Designing a small binder for an RNA cyclic phosphodiesterase

Our target is an RNA 2',3'-cyclic phosphodiesterase from Gammaproteobacteria. The site is a largely nonpolar surface formed by two helices and a short stretch of loop, and the binder is a helical miniprotein of 64 residues.

Here is the target: MELARFFLAIAPDELLRGQLASLCATLKPRFATEPWRWVASENYHLTLAFIGTVRRSDIARTAPRLALVMAGLEHFGYRLTRLGCFPDTRRPRAIAALPERQAALESWQVPLVAALEAGGIAVERRAFRAHLTLARWRGRQAPARPLEETIALQGVANAIVMYESRDGRYLPQFTLAAGRGANHAR

And here is the starting design: SELDKLYRWLKENGVKVSKSTLESLKENYLAGDVDMEEHQKIFDQMDGEQRVKFLILFLKAVKS

Here is the predicted structure of the unmutated complex.
Amino acid sequence: MELARFFLAIAPDELLRGQLASLCATLKPRFATEPWRWVASENYHLTLAFIGTVRRSDIARTAPRLALVMAGLEHFGYRLTRLGCFPDTRRPRAIAALPERQAALESWQVPLVAALEAGGIAVERRAFRAHLTLARWRGRQAPARPLEETIALQGVANAIVMYESRDGRYLPQFTLAAGRGANHAR
Amino acid sequence: SELDKLYRWLKENGVKVSKSTLESLKENYLAGDVDMEEHQKIFDQMDGEQRVKFLILFLKAVKS
Repeated sequence: MELARFFLAIAPDELLRGQLASLCATLKPRFATEPWRWVASENYHLTLAFIGTVRRSDIARTAPRLALVMAGLEHFGYRLTRLGCFPDTRRPRAIAALPERQAALESWQVPLVAALEAGGIAVERRAFRAHLTLARWRGRQAPARPLEETIALQGVANAIVMYESRDGRYLPQFTLAAGRGANHAR
Repeated sequence: SELDKLYRWLKENGVKVSKSTLESLKENYLAGDVDMEEHQKIFDQMDGEQRVKFLILFLKAVKS
């Protein structure tokens, strides 16, 4: 039985991915003297659930159950409105693009976590704080100055991806699309 | 039971589905054989907020 490390996330679309990559290119010179490791653009994601190390077969079995949840969920647009340190400026682990708070992210996250847990997959139970990591701190000392800026980027959440995390790479295992929406409600 | 609560909630919200259909959906889910077509008939009677509530209630019923 092969064990691997997994997480569930929303991936940015190609337009947003390119915009974030361009943003990072303008940021890198400002931070060149500090030990930041910049995330490759193909690895950008908004994590919905951290699963950790489990059997590959257990993850493969989640797909039809997560597909049920996704069939009941609607796609939505989101805005990334802040660029800052995560989790906070006192103990930064990352530079992140942060979404505007909105109920739709929680409306996706809650039932998806519930479905994973109902299928026997343990999920880390911490307050959900959506962020898109652009760089990770690799220094021993705190960074010299905090980062806080306003940005205005937009994305669409229309699918989830189950990722394996291996050797600094994120390998998609399956992708599940959201349903069509409320037009058929009575 | 949690399934009875779900059934009552569905009736209160005007969603047409039999209790025996809900029992079959639960059994299929537990067996790993999700009946997507039957679930879609239920979702088609709901708006987005109702579908999220249904999913939460259904998943509680599966665990109970």

One target helix runs through P64, R65, L68 and G72 and leads into the loop at L73 and E74. The other presents V110, P111, A114, A115 and A118. All structures and binding effects here are predictions, not measurements, and may be mistaken. Each step mutates the best design so far, which we call the parent.

We begin with N28→G, in the binder's second helix, where the asparagine makes no lasting contact with the target. Computed binding goes up, and this becomes the parent. The glycine makes no steady contact either, but binder Y29 now reaches target A118, binder L55 leaves target G72, and binder K63 sits near target R125. Any benefit is probably indirect.

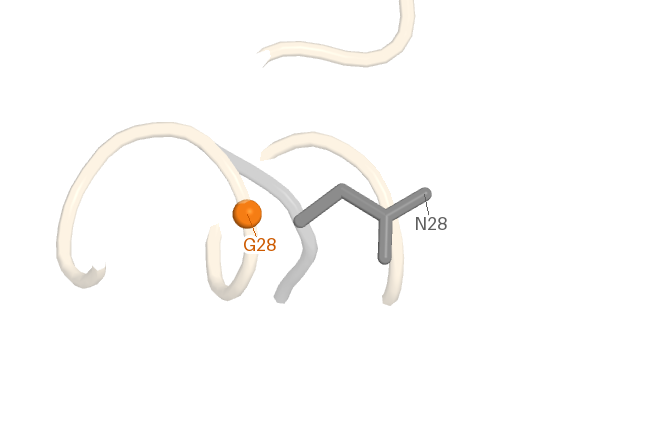
N28→G, with the old side chain gray and the new one orange; target residues, blue in close-ups, are too distant to appear here. These views use one predicted model apiece and draw its polar contacts as dashes; only those that persist from model to model count as bonds in the text.

Next is A31→D, at an alanine that only grazes target R65. Computed binding goes down. The aspartate also just grazes R65 and forms no salt bridge, so the contacts don't explain the loss.

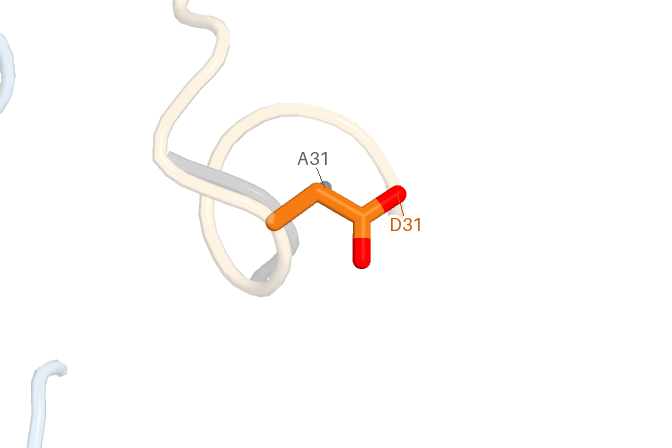
A31→D, with no target residue near enough to draw.

Now take L30→Q/G48→S/F58→W/L59→K. In the parent, L30 makes a backbone hydrogen bond to target R65, G48 brushes target E74, F58 rests on target L68, and L59 covers target A114, A115 and A118. Computed binding drops sharply, and the variant cannot be placed reliably. A lysine charge against three alanines is a plausible cause, though no mutation is isolated.

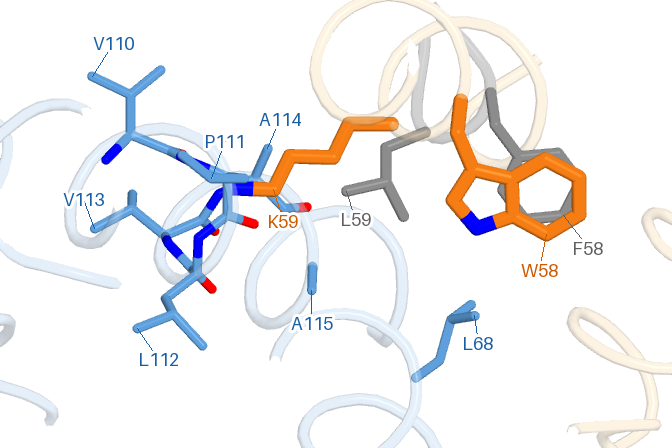
L59→K and F58→W overlaid on the parent's pose, with target L68 and V110 through A115.

H39→F/F43→L/L55→W/L59→F changes the middle of the interface. H39 and F43 both touch target L68, with F43 extending to A71 and G72; L55 meets target V69, and L59 the alanine patch. Computed binding goes far down, leaving no dependable pose. The new residues are all hydrophobic, so the trouble may be shape.

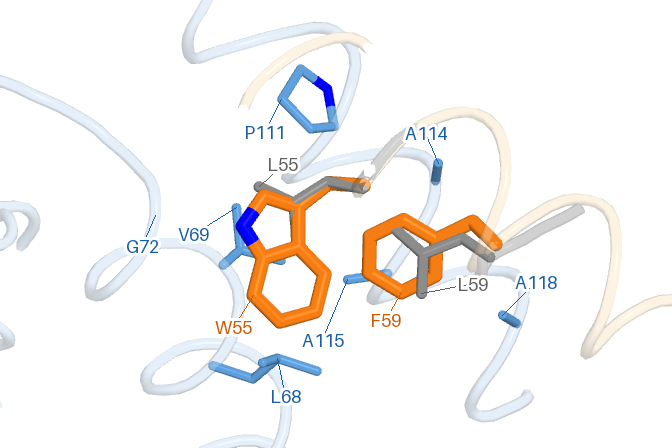
L59→F and L55→W on the parent's pose, near target V69, G72, A114, A115 and A118.

K63→R replaces a lysine that lies against target A118, close to the like charge of target R125. The result is a large fall in computed binding. The arginine keeps A118 and gains a salt bridge to target E117. Elsewhere, though, binder R51 loses its hydrogen bond to the target G72 backbone and its salt bridge to E74, and binder Y29 leaves A118. A gain at one end of the fourth helix may cost more at the other.

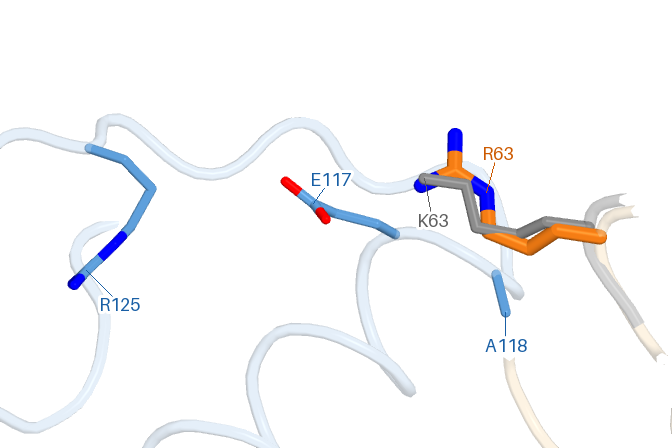
K63→R beside target E117, A118 and R125.

With V52→I, we enlarge a valine that hardly reaches target L73 and S107. Computed binding is essentially unchanged, so the parent stays. The isoleucine settles against L73 and binder I56 picks up target P111, but this extra packing seems to be worth little by itself.

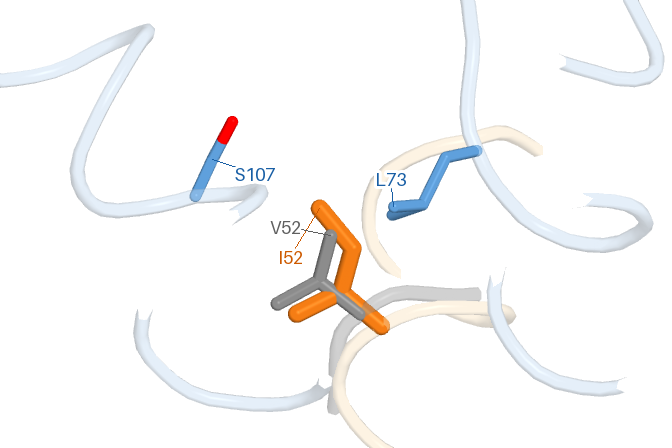
V52→I with target L73 and S107.

The next step is L30→M/G32→N/R51→L/V62→A. L30 has its backbone bond to target R65, G32 skims target P64 and R65, R51 holds target G72 and E74, and V62 touches target A118. Computed binding goes down steeply, with no trustworthy complex to inspect. Leucine cannot make the arginine's polar bonds, which may be part of the reason.

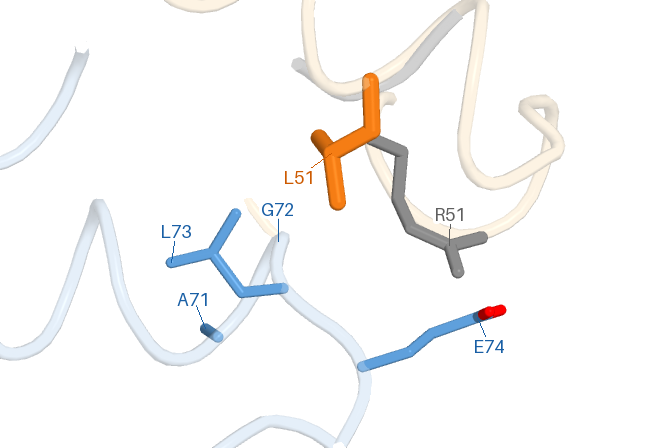
R51→L on the parent's pose, with target A71 through E74.

What about F43→L alone? This ring in the third helix spans target L68, A71 and G72. Computed binding falls a long way. Leucine keeps A71 and G72 but misses L68. Although binder H39 and L55 gain contacts, binder Y29 also loses L68, and R51 loses its hydrogen bond and salt bridge. The ring probably helps seat the whole interface.

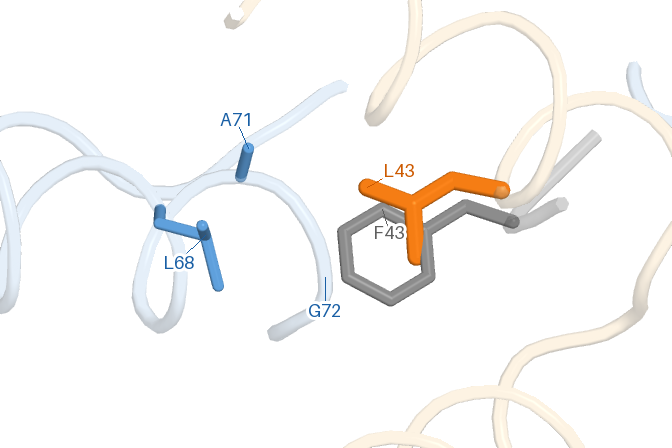
F43→L facing target L68, A71 and G72.

G32→W changes the loop glycine at the fringe of target P64 and R65. Computed binding goes down heavily, and no clear pose emerges. There may be no room for tryptophan, or the loop may need backbone angles that glycine adopts most easily.

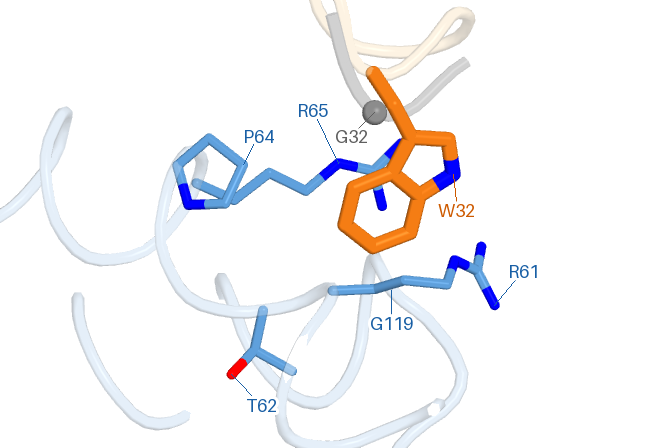
G32→W among target R61, T62, P64, R65 and G119.

Consider Y29→M. The tyrosine lies against target R65, L68, A115 and A118, makes a backbone hydrogen bond to R65, and also bonds to the backbone of A115. Here computed binding goes down. Methionine keeps the R65 and L68 contacts but gives up A115 and A118, which suggests that a ring is better at bridging the two target helices.

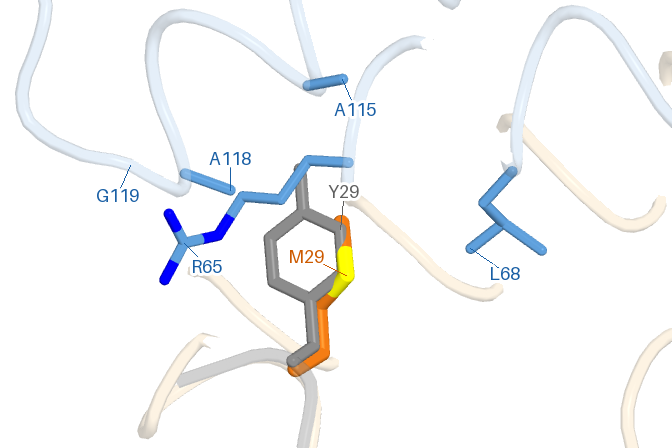
Y29→M with target R65, L68, A115 and A118.

In L30→Y/M36→W/L55→G/K63→V, the old residues meet the target at R65, at A67 and L68, at V69, and at A118, respectively. We get much lower computed binding and no reliable placement. Tryptophan could crowd the target helix, while glycine removes packing and may loosen the binder's own helix, but we can't separate these effects.

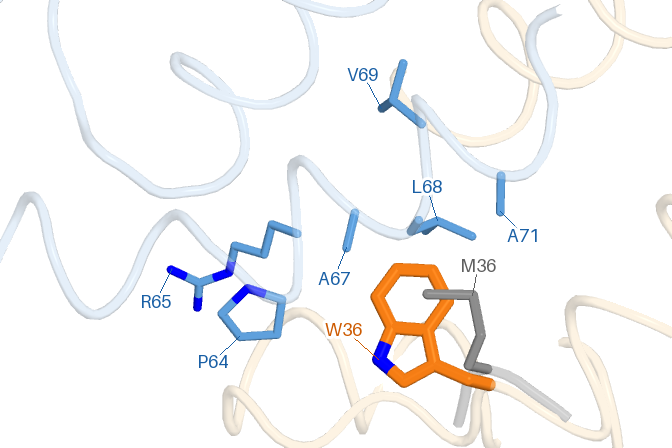
M36→W on the parent's pose, near target P64, A67, L68 and A71.

Then comes G32→S/R51→L/V52→Y/V62→W. G32 and V52 touch the target only lightly, R51 bonds to target G72 and E74, and V62 leans on target A118. Computed binding plunges, and the pose is uncertain. Losing the salt bridge and adding two bulky rings could both contribute.

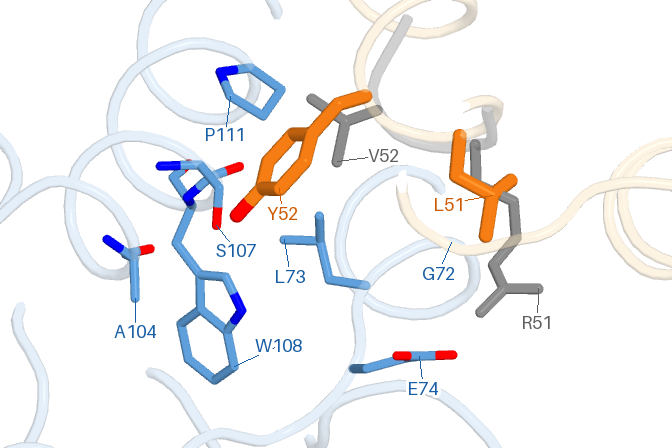
R51→L and V52→Y on the parent's pose, with target G72, L73, E74, S107 and W108.

L30→Q/A31→S/M36→F/L59→W alters two residues beside target R65, the methionine on target A67 and L68, and the leucine on the alanine patch. This sends computed binding far down, without a credible pose. Perhaps the larger rings hold closely fitting helices apart, though neither is tested alone.

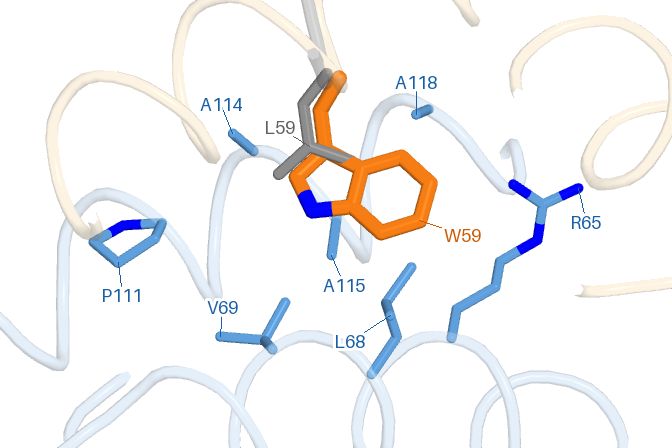
L59→W with target L68, V69, A114, A115 and A118.

R51→Y changes only the arginine that bonds to the target's G72 backbone and E74 side chain. Computed binding goes down greatly, and the binder finds no convincing position. This time we can assign the loss to one mutation. Tyrosine lacks the positive charge to pair with E74, as did the leucine tried earlier.

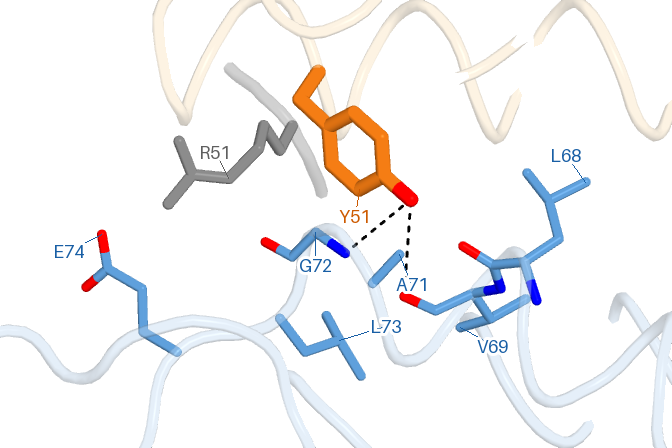
R51→Y near target A71, G72, L73 and E74.

Now we have Y29→F/V34→I/V52→I/I56→L. Y29 bridges the two target helices, V34 sits on target P64, R65 and L68, V52 brushes target L73 and S107, and I56 touches target V110. Computed binding goes up, and all four mutations pass into the new parent. F29 loses A115, including the hydrogen bond, but keeps R65, L68 and A118, so the hydroxyl appears dispensable here. I34 retains the valine's partners, I52 rests against L73, and L56 reaches P111 as well as V110. Small refinements of fit may add up, but we can't credit any one, and V52→I alone made no clear difference.

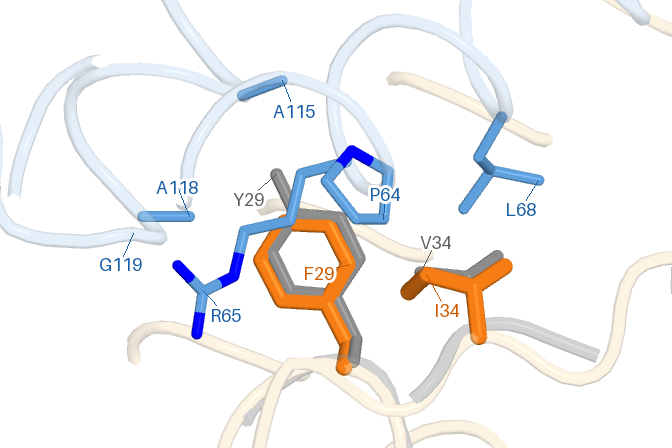
Y29→F and V34→I with target P64, R65, L68, A115 and A118.

L30→I changes a residue whose backbone hydrogen bonds to target R65. Computed binding holds about level, and we keep the leucine. The bond survives with isoleucine, as we might expect of a contact made by the main chain.

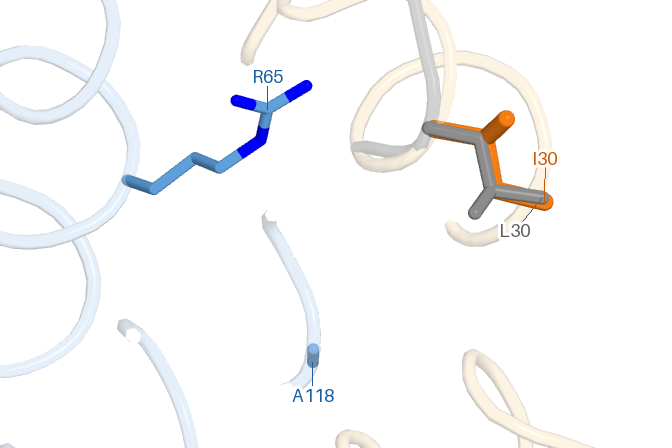
L30→I beside target R65 and A118.

In A31→V/F43→M/D47→L/L59→P, A31 grazes target R65, F43 covers target L68, A71 and G72, D47 has no steady partner, and L59 lies on target A114 and A115. Computed binding goes down by a wide margin, with no well-defined complex. Proline probably disrupts the fourth helix, and losing the F43 ring may add to the cost.

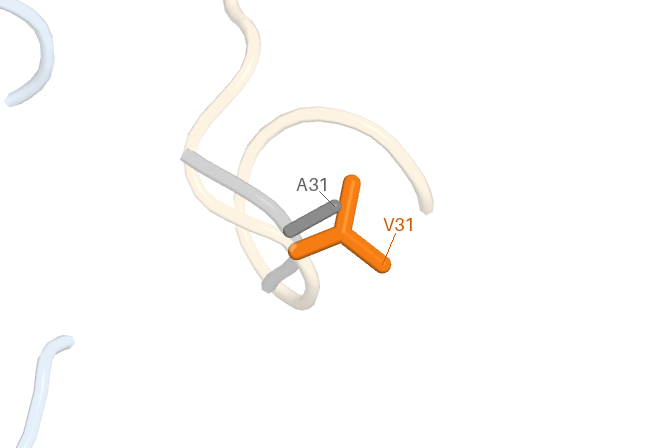
A31→V on the parent's pose, with no target residue close enough to show.

The best design therefore carries N28→G/Y29→F/V34→I/V52→I/I56→L. Its computed binding is far above that of the starting design, and its interface is predicted with confidence.

Its sequence is: SELDKLYRWLKENGVKVSKSTLESLKEGFLAGDIDMEEHQKIFDQMDGEQRIKFLLLFLKAVKS

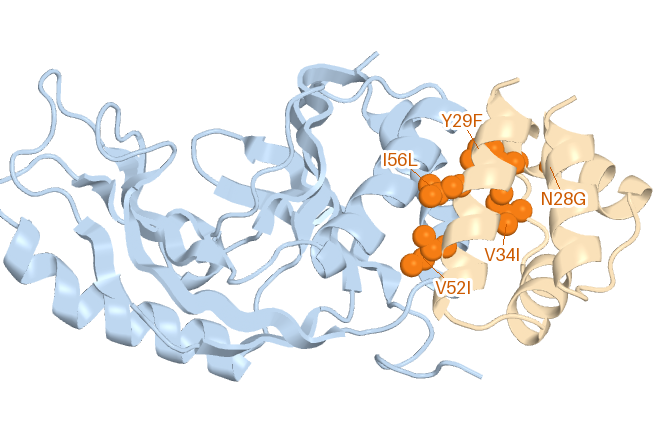
The final complex, with the target pale blue, the binder pale orange, and side chains that differ from the start as orange spheres.

So what does this target want? The predictions favor a close hydrophobic fit around target L68, supplied by binder F29, I34, M36, H39 and F43, with aromatic rings at 29 and 43. Along the binder's fourth helix they favor medium aliphatic side chains: I52 on target L73, L55 on V69, L56 on V110 and P111, and L59 on A114 and A115. Positive charges flank that strip, with binder R51 paired to target E74 and binder K63 to target E117. Glycine is favored over asparagine at 28 and over tryptophan at 32, while position 30 acts through its backbone and accepts leucine or isoleucine.

The predictions argue against replacing R51, removing the rings at 29 or 43, and putting arginine at 63 or aspartate at 31. Less certainly, because those mutations came in groups, they also disfavor bulky rings at 36, 55 and 59, and a charge or a helix breaker in the aliphatic strip.